The target is a ProQ/FinO family protein from Ancylobacter, possibly a single domain of it.

Target sequence: MNAVETPVEKWRQRKTRAEATRELLVQRFPRCFMPKGQPKLPLQKGIRQAIRAVAPEISARRLHEALSDYVHGRTYLRAMTAGAARIDLDGWPDGIVSEDEAREARVRLRRADRNAARKGADHGHRDAA

Starting minibinder sequence: MKNFRVEFTLDGESWSVDTAVLLFAADEADDGNPFLSFFIDESSSNYYEAYKRVKKALKEAKSAEELEKVLQEVLGNAPGFSVKVSEA

Folding the sequences together gives this model.
């Protein structure tokens, strides 16, 4: 009964948990979080702590996993432009995206696009994220 | 290349991930490590450099203490966060 899970299995479990928790965030804070594939707005600094204060039923681990998945996505990275407003849980402006943050987001986005193209070539198909 | 156990503690909740899993995620994604990306965003204004430091340490650390120092240096400014590394 002592199954040793592979790194691939642990990665997939983390992704499944993250996706479920993201759905809860969209339901709970619909002015702040958008579903996968839809345009997003940059999040305020401290968003994790703000969520914990009003939704403590979401564990720290699950929240971290969901936020990591959310800010890693291509639609979020496209929103990270210099001077763009960040938003709080109610969708109100709270801070801005700095030039450095925008430059880092563009680097991450170019890598994500290149990675998606490579995976499509490897399988003879592509499933754009 | 050694396998270590990384224990994350956030707001009093702890969980562990082996470095093999973190390295798999880093190699597969090529554009970031989604286990760590949000902590890096909270801790640092230079995501890509922080990510490269973490990836190099995951691959090359000779001891748990060495890896722990790098992770604490890169991620230690995230509010409510701490990290410990042990032999797997």
């Amino acid at each position: 009964m002592n199954a040793v899970e592979t790194p691939v299995e642990k990665w997939r479990q983390r992704k499944t948990r993250a996706e479920a928790t993201r759905e809860l965030l969209v339901q709970r804070f619909p002015r702040c979080f958008m579903p996968k594939g839809q345009p997003k707005l940059p999040l305020q600094k401290g968003i994790r702590q703000a969520i914990r204060a009003v939704a403590p039923e979401i564990s720290a681990r699950r929240l971290h996993e969901a936020l990591s998945d959310y800010v890693h996505g291509r639609t979020y990275l496209r929103a990270m432009t210099a001077g763009a407003a960040r938003i709080d849980l109610d969708g109100w402006p709270d801070g801005i995206v700095s030039e450095d943050e925008a430059r880092e987001a563009r680097v991450r986005l170019r890598r994500a696009d290149r990675n998606a193209a490579r995976k499509g070539a490897d399988h003879g198909h592509r499933d754009a994220a | 290349m050694k396998n270590f156990r990384v224990e994350f503690t956030l707001d009093g909740e702890s969980w562990s991930v082996d470095t093999a899993v973190l390295l798999f995620a880093a190699d597969e994604a090529d554009d970031g490590n989604p286990f760590l990306s949000f902590f890096i965003d909270e801790s640092s204004s230079n995501y890509y450099e922080a990510y490269k430091r973490v990836k190099k340490a995951l691959k090359e650390a000779k001891s748990a203490e060495e890896l722990e120092k790098v992770l604490q240096e890169v991620l230690g400014n995230a509010p409510g966060f701490s990290v410990k590394v042990s032999e797997a």

All structures and binding outcomes here come from a model's predictions, and none has been measured experimentally.

## Variant 1: E13N+A25P+Y48F+P79R

In the starting binder, the first baseline, Glu13 hydrogen-bonds to the backbone of target Ala60 and Arg61, and Ala25 rests against target Trp11. Binder Tyr48 hydrogen-bonds with target Glu104 and Arg111, while binder Pro79 meets target Arg48 and Gln49.

The variant is far less likely to bind, by the model, which cannot place it reliably. Proline may disrupt the binder's first helix, and phenylalanine lacks tyrosine's hydroxyl, but no single substitution can be blamed.

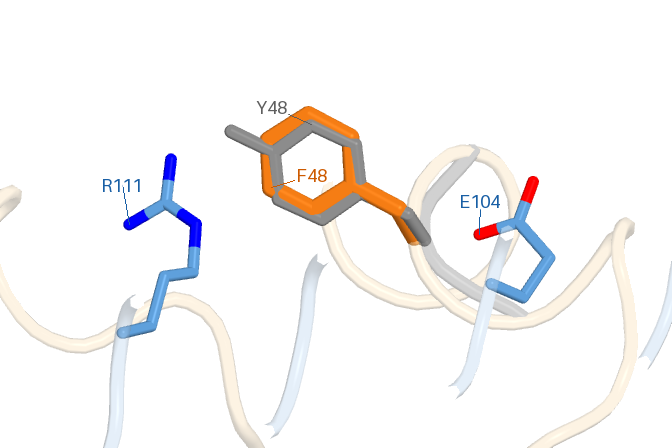
Y48F laid onto the earlier design's pose near target Glu104 and Arg111, with the old side chain gray, the new one orange and target residues blue. In every panel, a dashed line is a polar contact in that particular model; the text follows the consensus of the predictions, so the two can differ.

## Variant 2: F38S

Phe38, in the binder's second helix, lies against target Arg48, Leu67, Ser68 and Val71, and its backbone hydrogen-bonds to Ser68.

Predicted binding hardly changes, and the baseline stays. Serine touches only target Ser68 but keeps the backbone bond, suggesting that the ring matters less than its snug setting implies.

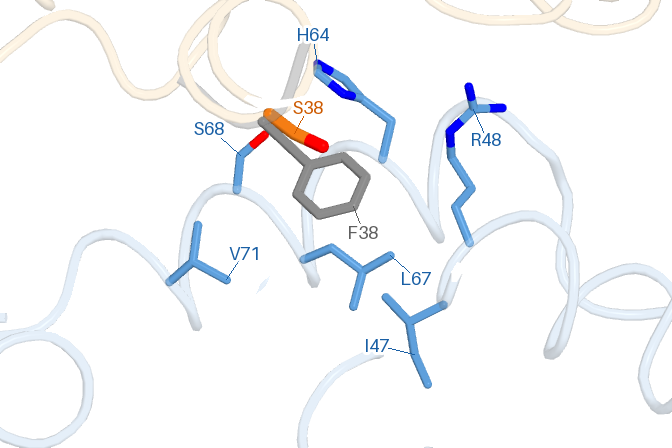
F38S with target Arg48, Leu67, Ser68 and Val71.

## Variant 3: L10K+F38Y

Leu10, on the binder's first strand, sits against target Arg48 and Ala60. Binder Phe38 occupies the patch around target Leu67 and Val71.

The pair scores far below the baseline, with no dependable docked arrangement. Lysine would bring positive charge close to target Arg48, and tyrosine a hydroxyl into a largely nonpolar patch. Either could be responsible.

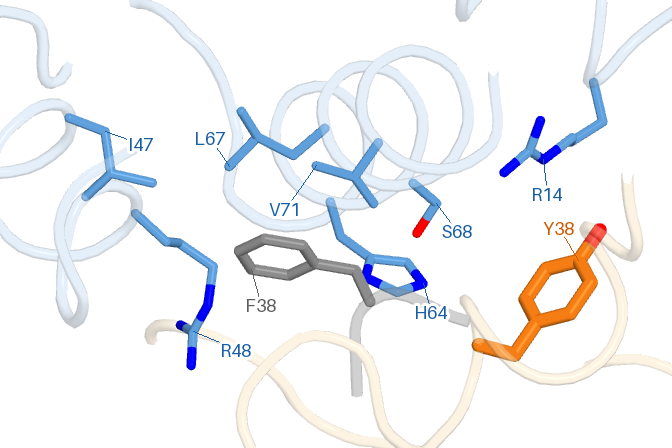
F38Y laid onto the earlier design's pose, with target Arg48, Leu67, Ser68 and Val71.

## Variant 4: S14T+F24A

Binder Ser14, on the second strand, has no lasting contact with the target. Phe24, in the binder's first helix, covers target Pro7, Val8 and Trp11.

The modelled interaction is about as strong as before, so neither substitution is kept. Thr14 also stays clear of the target. Ala24 gives up Trp11 but still reaches Pro7 and Val8, and binder Ala20 now meets Pro7. A small side chain appears sufficient here.

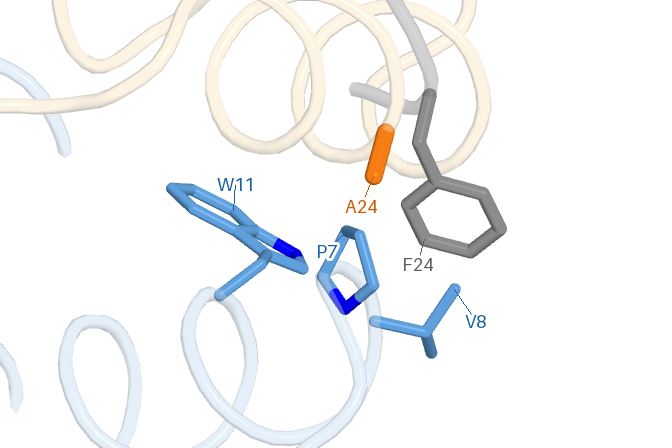
F24A with target Pro7, Val8 and Trp11.

## Variant 5: Y48T

Tyr48, in the binder's third helix, leans on and hydrogen-bonds to target Arg111, while its backbone bonds to target Glu104.

This substitution is predicted to boost binding and enters the baseline. Thr48 loses Arg111 but bonds to Glu104 through both backbone and side chain, and binder Asp31 gains a salt bridge with target Arg108. A short side chain probably holds its hydroxyl at a better distance for the glutamate.

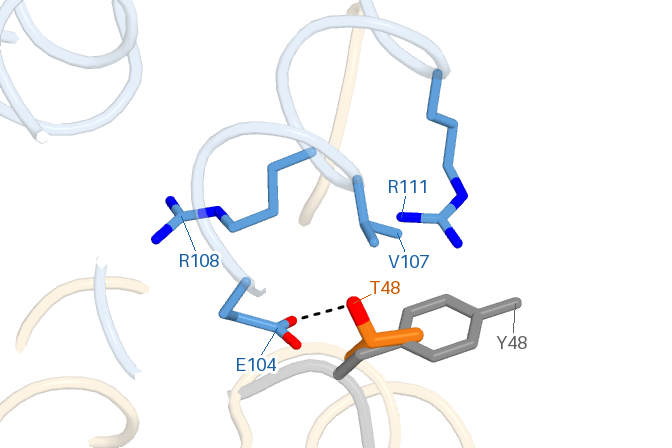
Y48T with target Glu104, Arg108 and Arg111.

## Variant 6: F38W

Binder Phe38 contacts target Arg48, Leu67, Ser68 and Val71 before this enlargement.

The variant scores level with the baseline and is not adopted. Tryptophan reaches target Ile47 but loses Ser68, and salt bridges from binder Asp31 to target Arg111 and binder Glu42 to target Arg48 disappear. With serine also tolerated, size seems to count for little here.

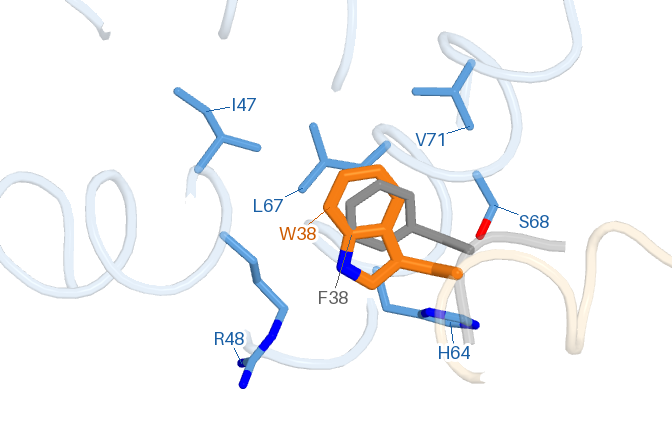
F38W with target Ile47, Arg48, Leu67, Ser68 and Val71.

## Variant 7: E13A+Y47V

Glu13, on the binder's second strand, bonds to the backbone of target Ala60 and Arg61. Tyr47, in the binder's third helix, lies along target Glu104 and Arg108.

The modelled interaction gets much weaker. Ala13 only grazes Ala60, and Val47 keeps Glu104 but loses Arg108. Glutamate suits the exposed backbone NH groups at the start of a helix, so losing it is a plausible cause, though the valine may contribute.

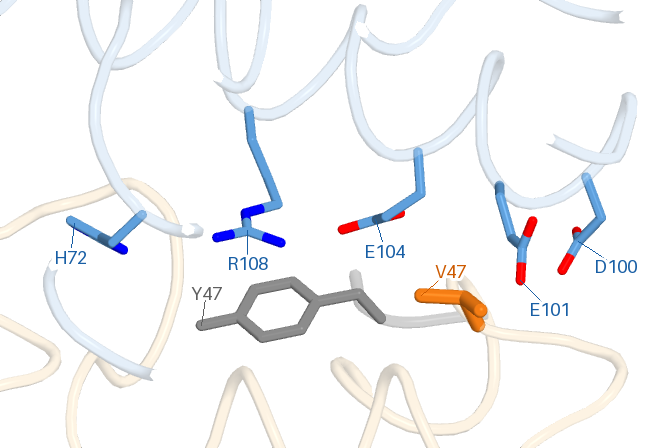
Y47V with target Glu104 and Arg108.

## Variant 8: W15D

Trp15, also on the binder's second strand, rests against target Arg61.

By the model, binding becomes much less likely. Asp15 still touches Arg61 and forms a salt bridge with target Arg14, but it sits near the like charge of target Glu65. That repulsion and the loss of a broad aromatic surface probably outweigh the new bridge.

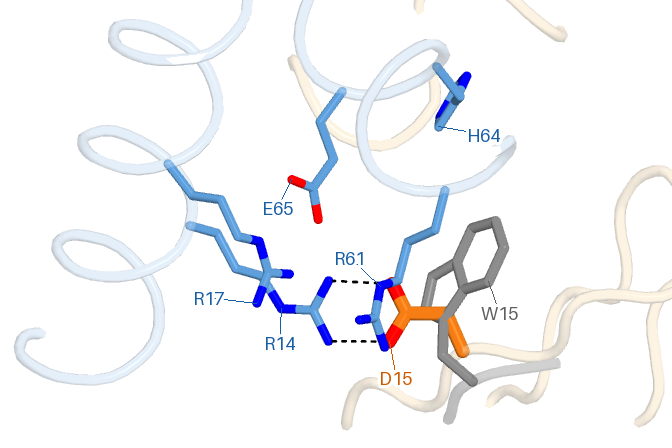
W15D with target Arg14, Arg61 and Glu65.

## Variant 9: E13L+E42L

Binder Glu13 bonds to the target backbone at Ala60 and Arg61. Glu42, in the binder's second helix, forms a salt bridge with target Arg48.

The variant falls far below the baseline in the prediction, and its placement is uncertain. Leucine can make neither polar interaction. The Glu42 bridge vanished in variant 6 without a net penalty, so suspicion falls more on Glu13, although it is never changed alone.

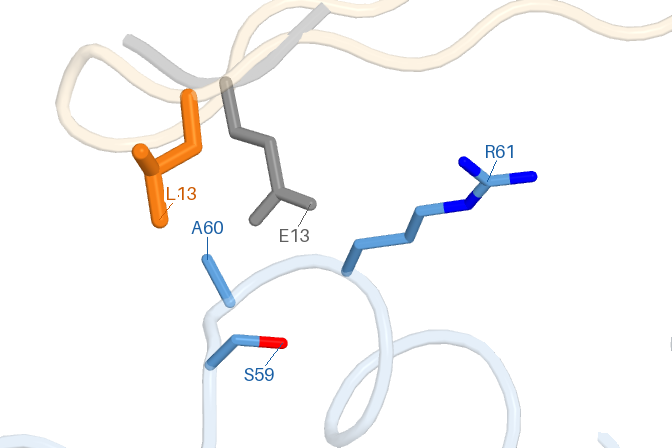
E13L with target Ser59, Ala60 and Arg61.

## Variant 10: F24N+N33L

Binder Phe24 covers target Pro7, Val8 and Trp11, while the binder's loop residue Asn33 just brushes target Ser68.

Together the substitutions are predicted to diminish binding. Asn24 retains Pro7 and Val8, Leu33 makes no persistent contact, and binder Glu13 loses its bond to target Arg61. Since alanine was tolerated at 24, the missing ring is an unlikely explanation. A polar amide on this nonpolar patch, or an altered loop, fits better.

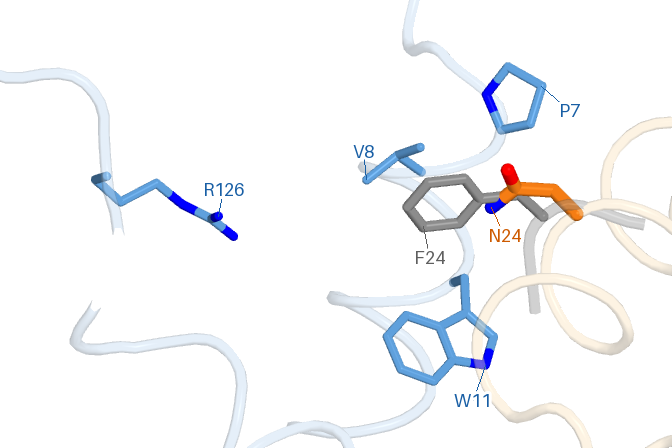
F24N with target Pro7, Val8 and Trp11.

## Variant 11: D30A

Asp30, in the loop after the binder's first helix, touches target Ala112 and bonds through its backbone to target Asn115.

Modelled binding holds steady, and the baseline keeps aspartate. Ala30 rests against Asn115. Binder Asp31 loses its bridges to target Arg108 and Arg111, while binder Glu28 gains one to target Lys119, so this acidic stretch seems able to trade partners.

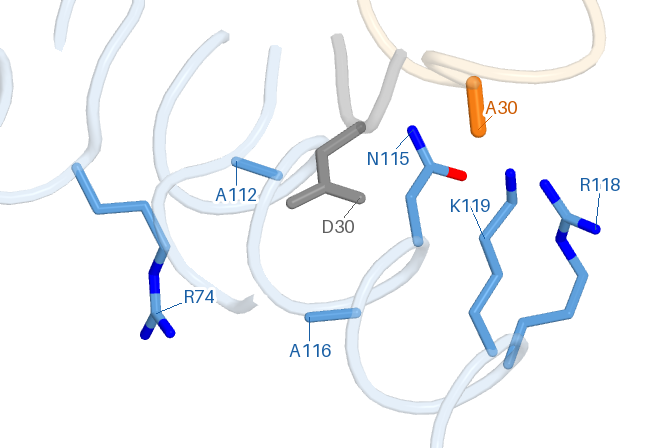
D30A with target Ala112, Asn115 and Lys119.

## Variant 12: L10F

Binder Leu10 lies against target Arg48 and Ala60.

With phenylalanine there, the design is less likely to bind, by the model. The ring keeps Arg48 but exchanges Ala60 for target His64, and binder Trp15 picks up both Ala60 and His64. The rearrangement suggests that leucine fits this spot better than a larger, rigid ring.

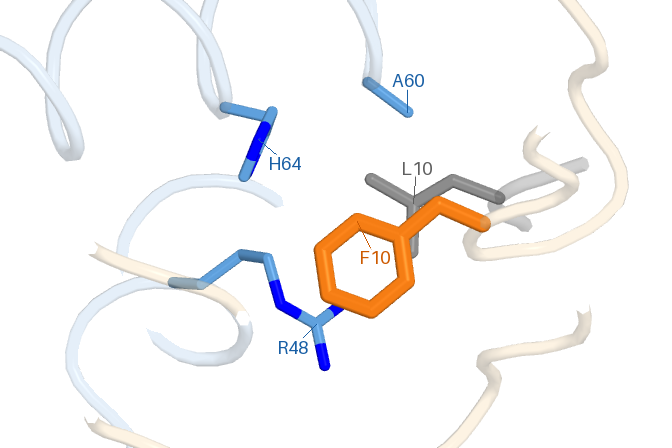
L10F with target Arg48, Ala60 and His64.

## Variant 13: W15E

Binder Trp15 lays its ring against target Arg61.

This variant scores far below the baseline. Glu15 forms salt bridges with target Arg14 and Arg61, yet it too approaches target Glu65. Both acids fare poorly despite finding positive partners, which suggests that the site prefers an uncharged, broad surface.

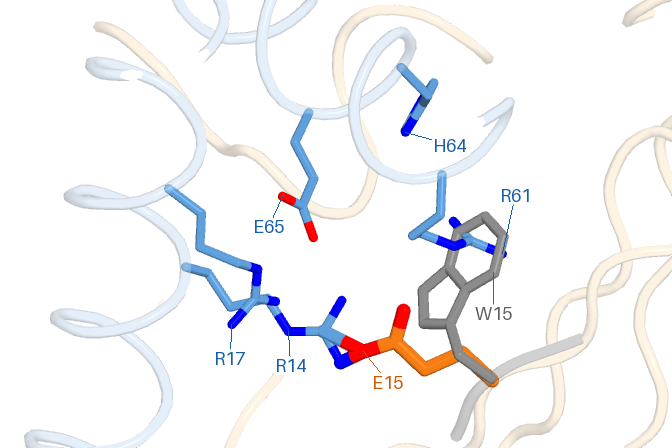
W15E with target Arg14, Arg61 and Glu65.

## Variant 14: V21F+D27E+F35Y+F81L

In the binder's first helix, Val21 touches target Pro7 and Lys10, and Asp27 makes a backbone bond to target Lys119. The binder's loop residue Phe35 sits against target Trp11 and Arg14, with a backbone bond to His64. Binder Phe81, on the third strand, has no regular target contact.

The modelled interaction gets stronger, and all four substitutions join the baseline. Phe21 spreads across target Lys10, Trp11 and Arg14. Tyr35 adds a side-chain hydrogen bond to target Glu65 and a backbone bond to Ser68. Glu27 and Leu81 make no lasting target contacts. The new aromatic residues are plausible contributors, but their effects cannot be separated here.

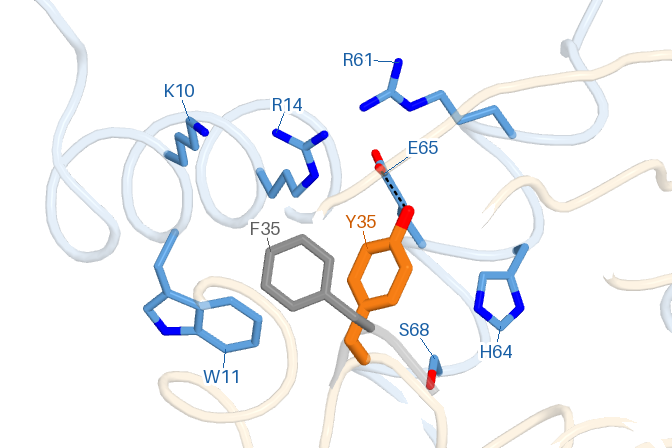
F35Y with target Trp11, Arg14, His64, Glu65 and Ser68.

## Variant 15: G32V

The binder's loop residue Gly32 makes only glancing contact with target His72.

Valine is predicted to diminish binding. It finds no stable partner on the target, and nearby binder Pro34 loses His72. Glycine permits backbone angles that a branched residue resists, so the loop's shape may be what suffers.

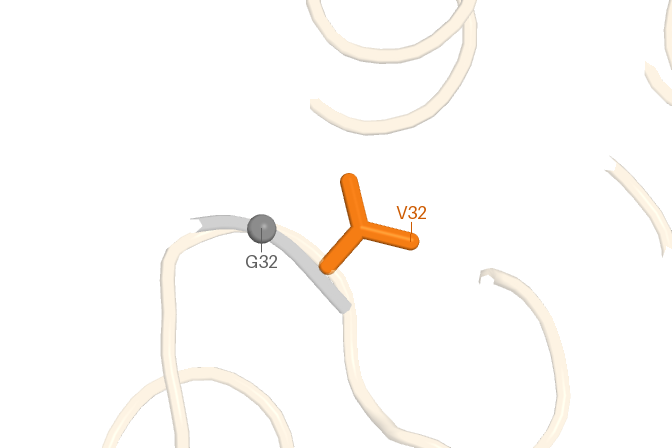
G32V, with the old binder laid onto the new pose and no target residue close enough to be drawn.

## Variant 16: Y35L

Binder Tyr35 lies against target Arg14, His64 and Glu65. Its side chain bonds to Glu65, and its backbone to His64 and Ser68.

The model finds binding about equally likely, and tyrosine stays. Leu35 keeps the Arg14 contact and the backbone bond to His64. The Glu65 bond therefore seems dispensable, and is unlikely to explain the gain in variant 14 by itself.

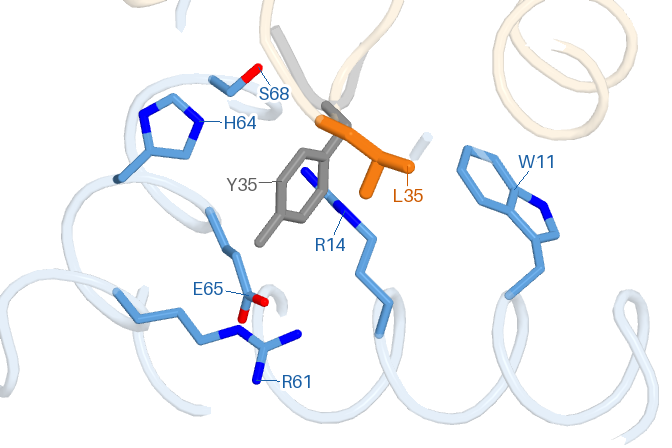
Y35L with target Arg14, His64, Glu65 and Ser68.

## Variant 17: S16N

Ser16, on the binder's second strand, has no consistent contact with the target.

The variant scores above the baseline and replaces it. Asn16 only skims target Arg61, and binder Ala29 loses a backbone bond to target Asn115. These contacts do not explain the gain.

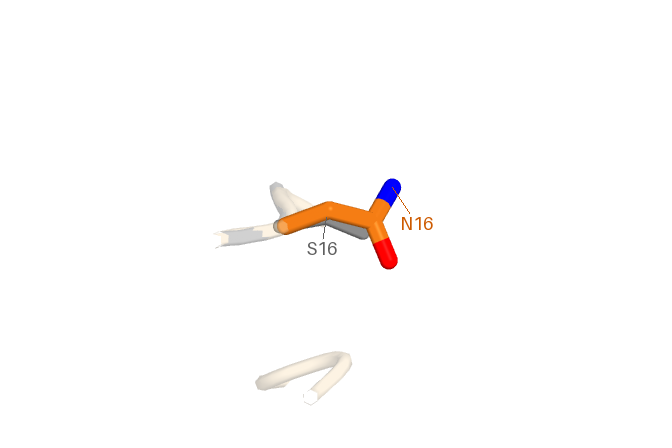
S16N, with no target residue close enough to be drawn.

## Variant 18: F24A+A29S

Binder Phe24 now rests on target Val8 and Trp11, and the binder's loop residue Ala29 makes a backbone bond to target Lys119.

The pair is more likely to bind, by the model, and is carried forward. Ala24 meets target Pro7 and Val8, while Ser29 keeps the Lys119 bond and adds a hydrogen bond to target His72. Binder Ala20 gains target Pro7, and binder Glu28 gains target Trp11 and a salt bridge with Arg12. Removing the ring may let the helix settle while serine secures the loop. F24A brought no gain alongside S14T earlier, so it cannot be credited alone.

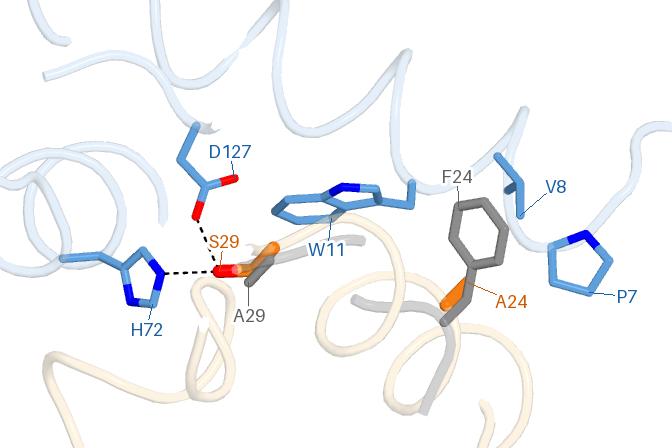
F24A+A29S with target Pro7, Val8, Trp11 and His72.

## What the target wants from a binder

Variant 18 is the best design overall, carrying S16N+V21F+F24A+D27E+A29S+F35Y+Y48T+F81L. It scores far above the starting design, and its interface is predicted with confidence.

Final sequence: MKNFRVEFTLDGESWNVDTAFLLAAAEESDDGNPYLSFFIDESSSNYTEAYKRVKKALKEAKSAEELEKVLQEVLGNAPGLSVKVSEA

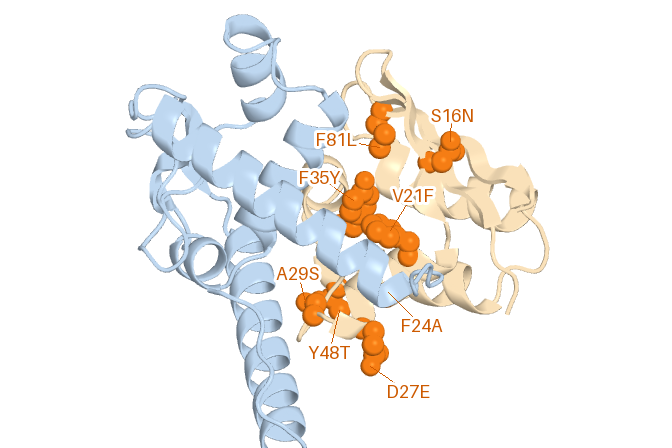
The whole final complex, with the target pale blue, the binder pale orange and side chains that differ from the start shown as orange spheres.

Around target Arg48, Ala60 and Arg61, the predictions favor binder Leu10 for a compact nonpolar fit, Trp15 for an aromatic surface and, less certainly, Glu13 for bonds to the target backbone. Beside target Glu104, they favor a short hydroxyl-bearing side chain, binder Thr48. Binder Asn16 is also preferred, for unclear reasons.

Along target Pro7 to Arg14, the favored combination has an aromatic residue at binder position 21 and a small one at 24. The adjoining binder loop does best in the model with glycine at 32, and its Ser29 bonds to target His72. Binder Asp11, Glu28, Asp30, Asp31 and Asp41 pair with target arginines, though some of these bridges come and go at little predicted cost. Binder positions 35 and 38 contact the target helix spanning His64 to Val71, but each tolerates quite different side chains.

The predictions argue against acids at binder position 15, phenylalanine at 10 and valine at 32. Replacing Glu13, or introducing Lys10, Asn24 or Pro25, also looks risky, although that evidence comes only from combined substitutions.